Minibinder mutants against a Paracoccus DUF3572 family protein

An arginine, long and positively charged, stood at the edge of a helical site on the target, a DUF3572 family protein from Paracoccus (possibly one domain of it). All structures and binding outcomes here were computed, not measured.

Target sequence: MPISASQARDRATALLLHITERPEILSAFLAASGLQPGDLRRMARDGSAQLALLDFLAEEDARLLDVAQSAGMSPRDIMEAQVLLTGPGSHAWAAD

Starting binder, 84 residues: SKEEISKKELKKIMIELMIGILSNLFEEVEKSGDEHIKRILKEYIEEIRELLEEIKKNPEFSEEAFKKIVKAFVRVLREIKKAN

Here is the predicted structure of the unmutated complex.
């Protein structure tokens, strides 16, 4: 059964919060995404940081497994949110 | 950065992300139609805001304060999940 956009957003926000406790992952995320430190507050507020994080986690199986394990999720939980929120035809953040 | 993000800069980034997450969660709570749930979640969110403001005033990062903030965030996320 597919998750709701609201559930997917909750997962994405929980993941963003989780990586603040993983300095090496946070550093790699910023480097790979090119996000500017001055934009991070706004991007976390409007959900764009969470979407970028889902894409970053989905890019590499080892990274996905590692973060899923430490966050207490399965890799499938993360990929479900990534597909729903950022996949083809997605509504991005605001869908309900 | 491609070279290295300093430990001090990472702390600032972590705080900025947490403030943004708090704002995101506050907006979710404001959209809720259940007044009882809104009141409960606003109390948790205000606790987080107070902790974040104390960390911004203190240049020395406290592991204990950080743990309290994460715990409060987890409570908010858990309560939002129940309401959805």
């Amino acid at each position: 059964m597919p998750i709701s956009a609201s559930q997917a957003r909750d997962r994405a926000t929980a993941l963003l919060l989780h990586i603040t406790e993983r300095p090496e992952i946070l550093s790699a995320f910023l480097a790979a995404s090119g996000l500017q430190p001055g934009d991070l507050r706004r991007m976390a507020r409007d959900g764009s940081a969470q979407l970028a994080l889902l894409d970053f986690l989905a890019e590499e199986d080892a990274r996905l497994l590692d973060v899923a394990q430490s966050a207490g999720m399965s890799p499938r939980d993360i990929m479900e949110a990534q597909v729903l929120l950022t996949g083809p035809g997605s509504h991005a953040w605001a869908a309900d | 950065s491609k070279e290295e993000i300093s430990k001090k800069e990472l702390k600032k980034i972590m705080i900025e992300l947490m403030i943004g997450i708090l704002s995101n969660l506050f907006e979710e709570v404001e959209k809720s139609g259940d007044e009882h749930i809104k009141r409960i979640l606003k109390e948790y969110i205000e606790e987080i805001r107070e902790l974040l403001e104390e960390i911004k005033k203190n240049p020395e990062f406290s592991e204990e304060a950080f743990k309290k903030i994460v715990k409060a965030f987890v409570r908010v996320l858990r309560e939002i999940k129940k309401a959805n």

That arginine was target R45. The site ran from it and R41, across a leucine-rich patch, to D10. Binder helix 1 lay along this surface, while helix 3 met target T13, A14, L17, T20 and E21. Each mutant was made from, and compared with, the best binder so far, called the parent sequence.

1. I'd call I80W+K81Y a predicted loser for binding. Both helix 3 residues had only grazed target D10. W80 found no steady partner, Y81 merely brushed target S6 and D10, and binder N84 lost its hydrogen bond to S6. The aromatic rings apparently added bulk without useful packing.

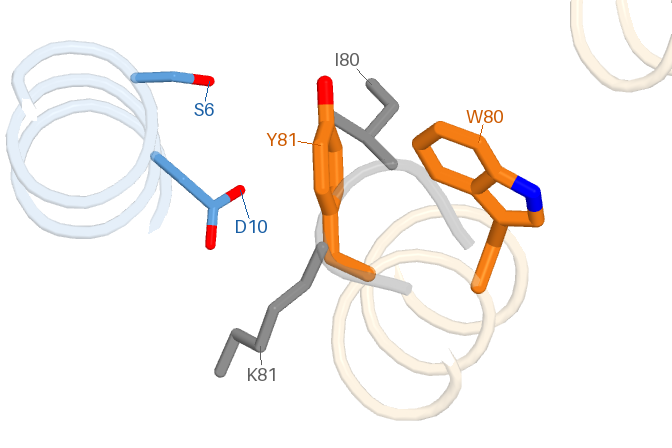
K81Y and I80W near target S6 and D10, with old side chains in gray, new ones in orange and target residues in blue. Each close-up shows one of several predicted models, with close polar atoms joined by dashes; the text follows the consensus of the predictions, so the two can differ.

2. For I13L+E16I+E27G, the predicted effect on binding was strongly unfavorable, with no reliable pose. Binder I13 had nestled against target L30, P37 and L40, while E16 and E27 had formed salt bridges with target R41 and R45. Removing both acids may have mattered, but their effects could not be separated from the reshaping at 13.

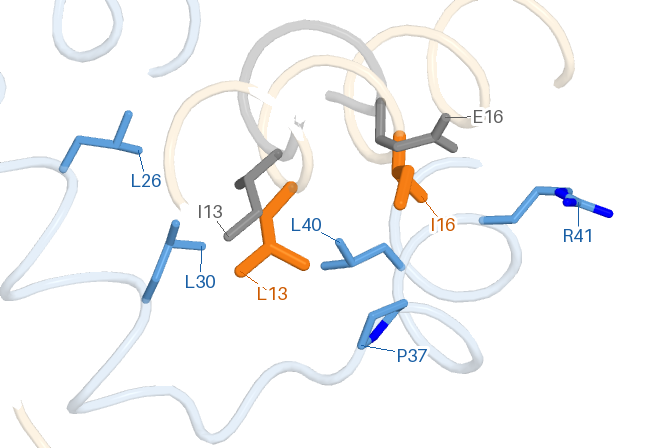
I13L and E16I with target L30, P37, L40 and R41.

3. Summary for L10V+I19V+F73K: a large predicted setback. The binder could not be placed with confidence. Its L10 had rested on target L26, I19 on target R41, and F73 on target L17. The valines shortened two contacts, and the lysine put a charge where a ring had covered a leucine, a plausible but unisolated cause.

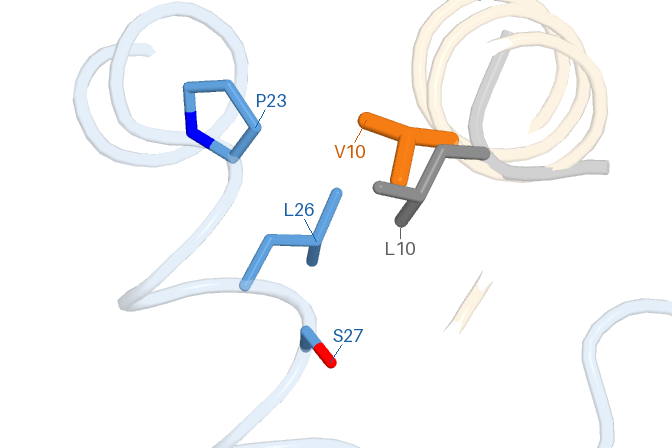
L10V beside target P23, L26 and S27.

4. Mutant L17I+F66V+K81S showed a large gain in predicted affinity and became the parent sequence. Binder I17 kept the leucine's partners, target L16, T20 and L40. V66 gave up the phenylalanine's contacts with target T20 and E21, S81 still skimmed target D10, and binder V70 now reached target L17. A smaller residue at 66 may have let helix 3 settle better, though the contacts did little to explain so large a gain.

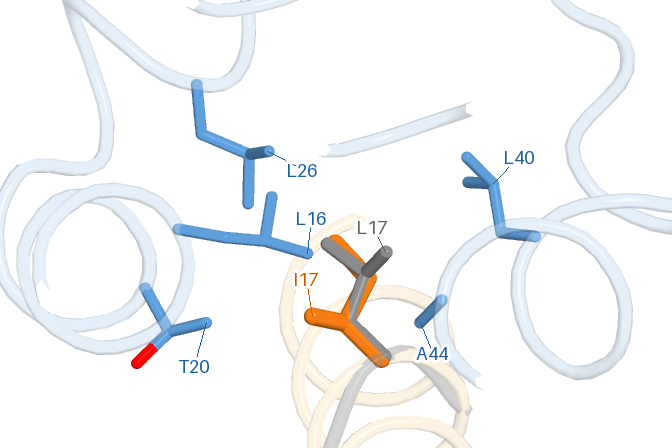
L17I among target L16, T20, L26, L40 and A44.

5. I'd rate E16S+V70T+L77Y a heavy loser for predicted binding. Serine was too short to replace the salt bridge to target R41, although binder E53 picked one up. T70 kept target L17 but let go of E21. Y77 traded packing against target T13 and A14 for a hydrogen bond to D10. The new polar contacts seemingly did not repay these losses.

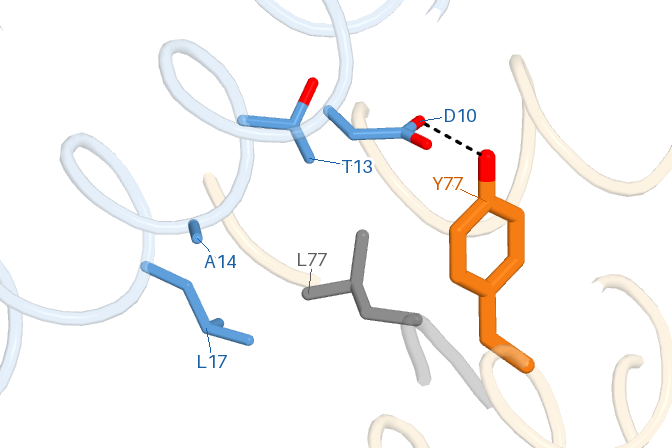
L77Y with target D10, T13, A14 and L17.

6. I17M+L25P+F73L went down as very unfavorable for modelled binding. Binder M17 kept the isoleucine's partners, but L73 no longer held target L17. The pose shifted, moving binder I5 and I13 from target L30 to L26. Proline lacks the backbone NH that a helix needs, so P25 may have distorted helix 1.

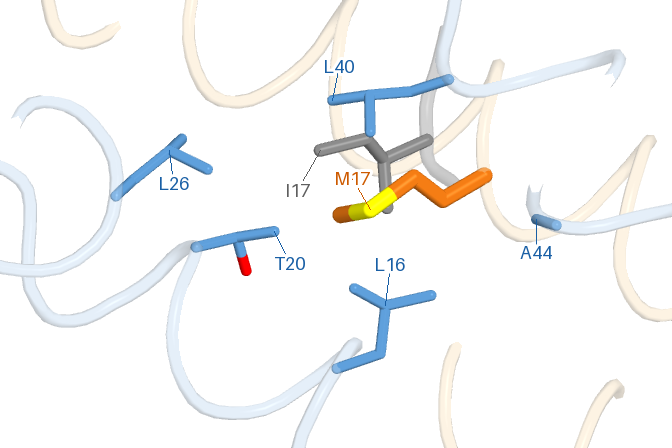
I17M among target L16, T20, L26, L40 and A44.

7. In summary, M18Y+E28R was a predicted improvement, and both mutations joined the parent sequence. Binder Y18 kept the methionine's contact with target L17 and added both packing and a hydrogen bond to target T20. At 28, an acid uncomfortably close to target D10 became an arginine that formed a salt bridge with it. Both changes made chemical sense, and neither was tested alone.

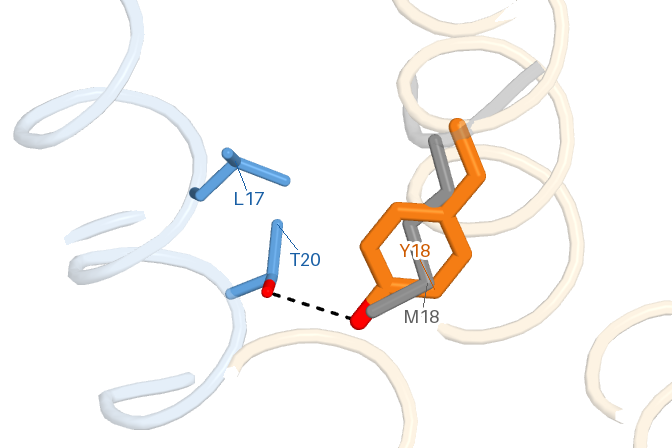
M18Y beside target L17 and T20.

8. Mutant M14L+E16N+L25F suffered a large loss in computed affinity. Binder M14 had spanned target T20 and L26, whereas the shorter leucine reached only T20. N16 hydrogen-bonded to target R41 but lacked the charge for a salt bridge, and F25 found no partner. Binder L10 also slipped off L26, so weaker packing and lost charge pairing could both have contributed.

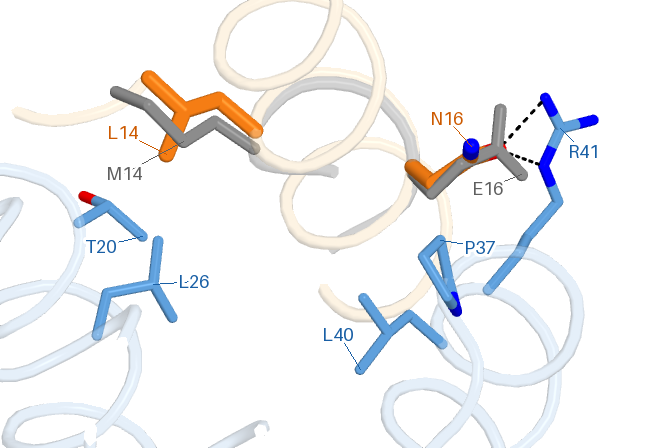
E16N and M14L with target T20, L26, P37, L40 and R41.

9. I'd call S1N+I13V+N24A neutral for predicted binding, so the parent sequence stayed. Binder position 1 remained off the interface. V13 retained target L30, P37 and L40 and added L26. A24 still leaned on target R45 without the asparagine's hydrogen bond to its backbone, suggesting that this bond was dispensable.

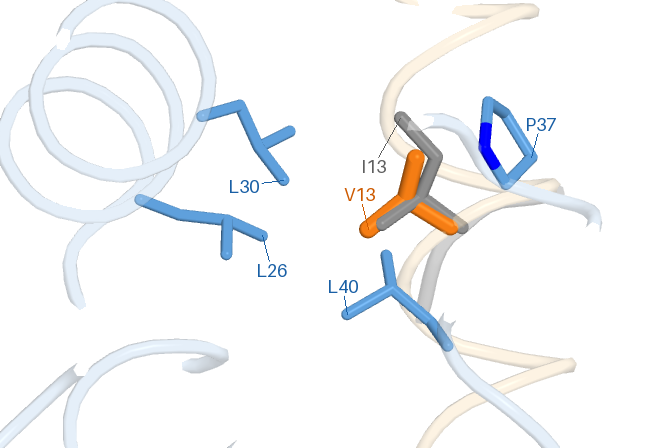
I13V among target L26, L30, P37 and L40.

10. For E3G+I15V, the predicted effect was essentially null. Neither binder position engaged the target steadily before or after, which probably explained the tolerance. Binder L77 lost its contact with target D10 at no evident cost.

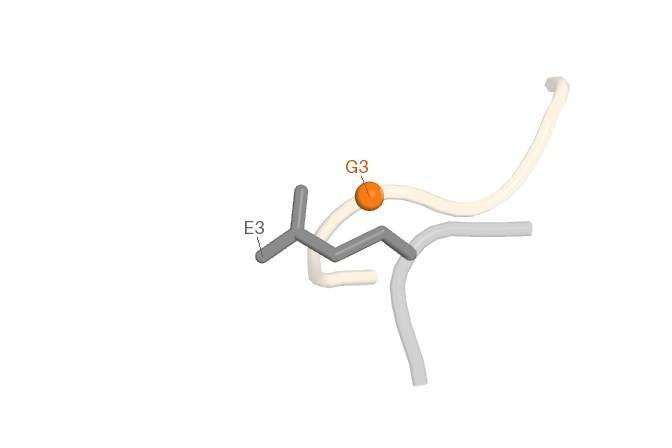
E3G, with no target residue near enough to draw.

11. Summary for I17V+V66I: a neutral change in the prediction. One carbon shorter, binder V17 kept target L16 but lost T20, while the slightly larger I66 stayed against target E21. Small exchanges between branched hydrophobic residues appeared acceptable, at least as a pair.

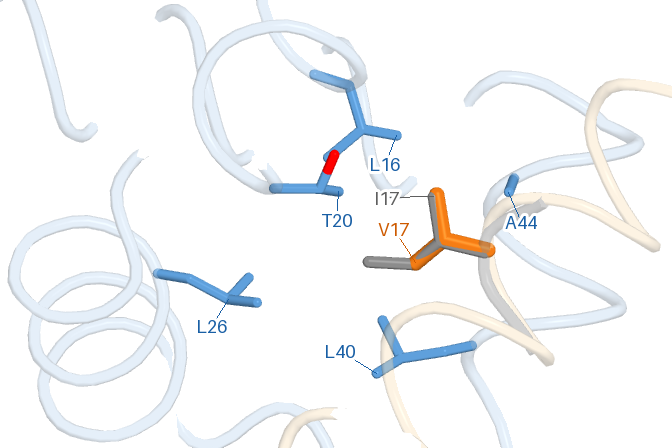
I17V among target L16, T20, L26, L40 and A44.

12. Mutant E4M+I19S showed no real change in predicted affinity. Binder M4, in the opening loop, came just within reach of target S27. S19 lay against target R41 as the isoleucine had, so that contact did not seem to need a large hydrophobic group.

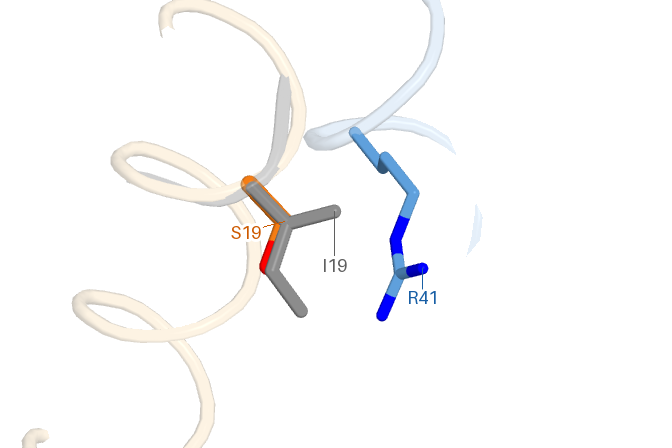
I19S beside target R41.

13. I'd judge G20Q+I21D+K67Y a major loser for predicted binding, and it gave no trustworthy pose. Binder G20 had sat near target R41, A44 and R45, where a glutamine might not fit. I21 had lain against target T13, L16 and L17, a costly place to bury a charged aspartate. K67 had only brushed target E21, making the first two mutations the likelier causes.

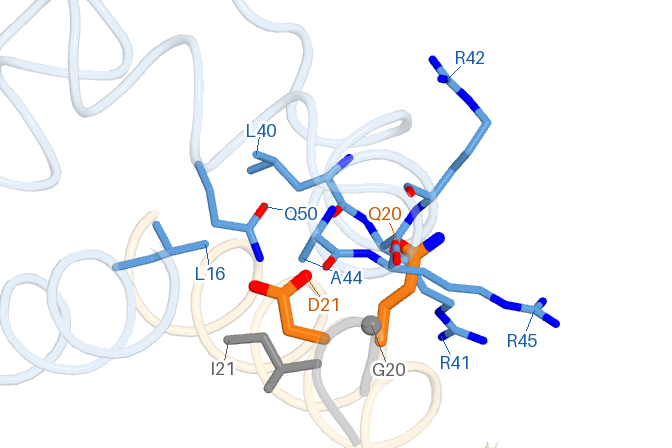
I21D and G20Q laid onto the parent's pose, with target L16, L40, R41, A44 and R45.

14. I17D+N24E came out as strongly unfavorable for computed binding, and its placement was uncertain. Binder I17 had fitted against target L16 and T20, and N24 had hydrogen-bonded to the target R45 backbone. Since alanine had been tolerated at 24, I suspected mainly the aspartate, which would have to shed its water in a hydrophobic pocket.

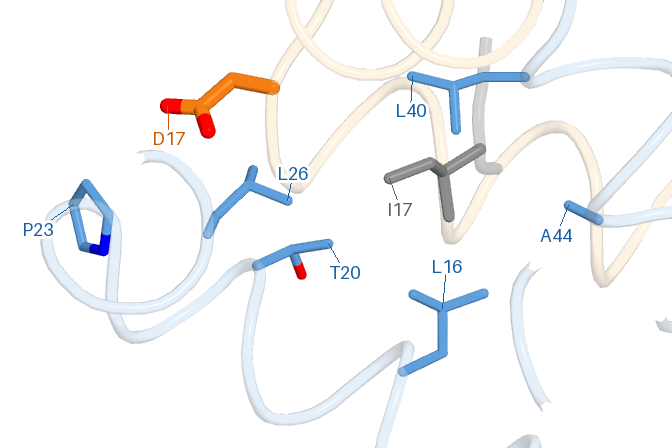
I17D laid onto the parent's pose, among target L16, T20, L26, L40 and A44.

15. In brief, I19E+G20Y+K67R was a predicted setback. Binder E19 lost contact with target R41 despite their opposite charges, and R67 still only grazed target E21. Y20 pressed against target A44 and R45, but binder E16 lost its R41 salt bridge, S23 left R45, and N24 lost its hydrogen bond. The ring may have wedged helix 1 away, and a new hydrogen bond from binder S81 to target D10 did not compensate.

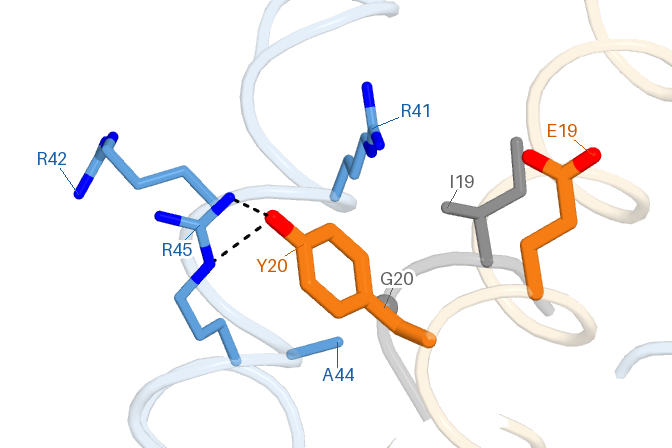
G20Y and I19E with target R41, R42, A44 and R45.

16. Mutant L10F+E27L+L77I left predicted affinity about unchanged. Binder F10 covered target P23 and L26 as leucine had, and I77 kept target D10 and T13 while losing A14. L27 gave up the salt bridge to target R45, suggesting that it mattered little, unless the other mutations offset its loss.

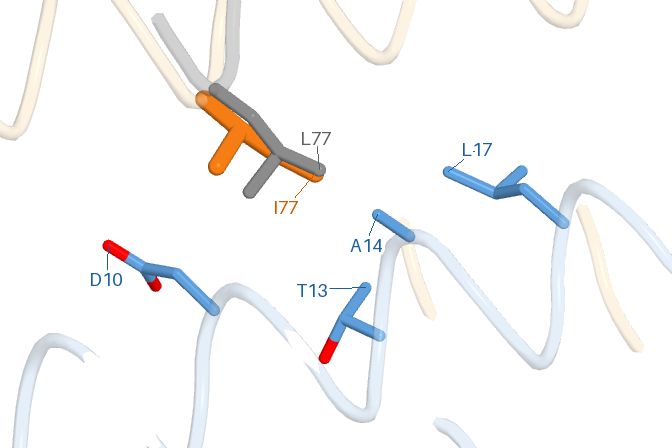
L77I with target D10, T13, A14 and L17.

17. I'd call E9K+S23G+F73H a big loser for predicted binding. Binder position 9 stayed off the interface, G23 lost most of the serine's contact with target R45, and H73 still lay on target L17. The contacts changed too little to explain the drop. Glycine may have loosened helix 1, or the more polar histidine may have suited the leucine poorly.

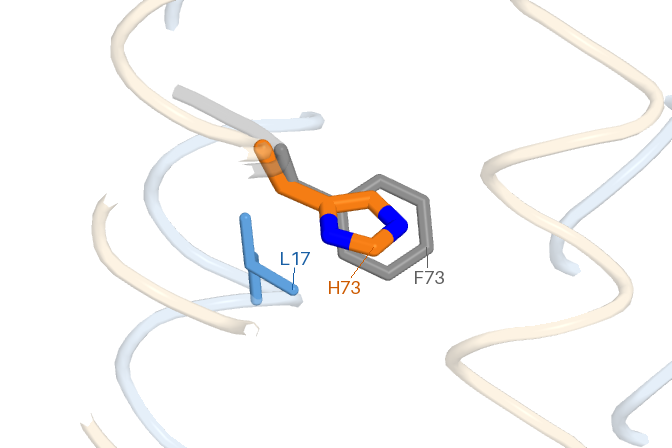
F73H against target L17.

The best design was mutant 7, which carried L17I+M18Y+E28R+F66V+K81S. It had a confidently modelled interface and was predicted to bind far better than the starting binder.

Final sequence: SKEEISKKELKKIMIEIYIGILSNLFERVEKSGDEHIKRILKEYIEEIRELLEEIKKNPEFSEEAVKKIVKAFVRVLREISKAN

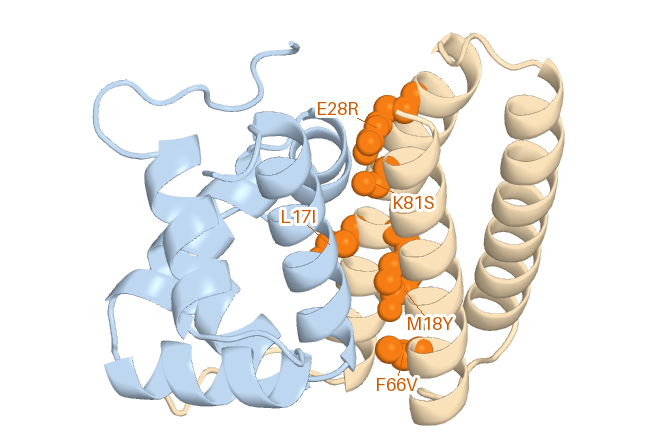
The final complex, with the target in pale blue, the binder in pale orange and side chains that differ from the start as orange spheres.

For this target, the predictions favored a hydrophobic stripe along binder helix 1: leucine or phenylalanine at 10, isoleucine or valine at 13 and 17, methionine at 14 and isoleucine at 21, together covering target L16, L17, T20, L26, L30 and L40. Y18 added a hydrogen bond to target T20. On helix 3, they favored F73 over target L17, V70 beside it, valine or isoleucine at 66, and leucine or isoleucine at 77.

At the edges, they favored complementary charges, with binder E16 facing target R41 and R28 facing target D10, and compact G20 and S23 near target R45. Binder positions 19, 24 and 27 were more forgiving. Every mutant that replaced E16, G20 or F73 fared worse, as did those with aspartate at 17 or 21, proline in helix 1, or aromatic rings at 80 and 81. These changes appeared best avoided, although each was only tested alongside other mutations.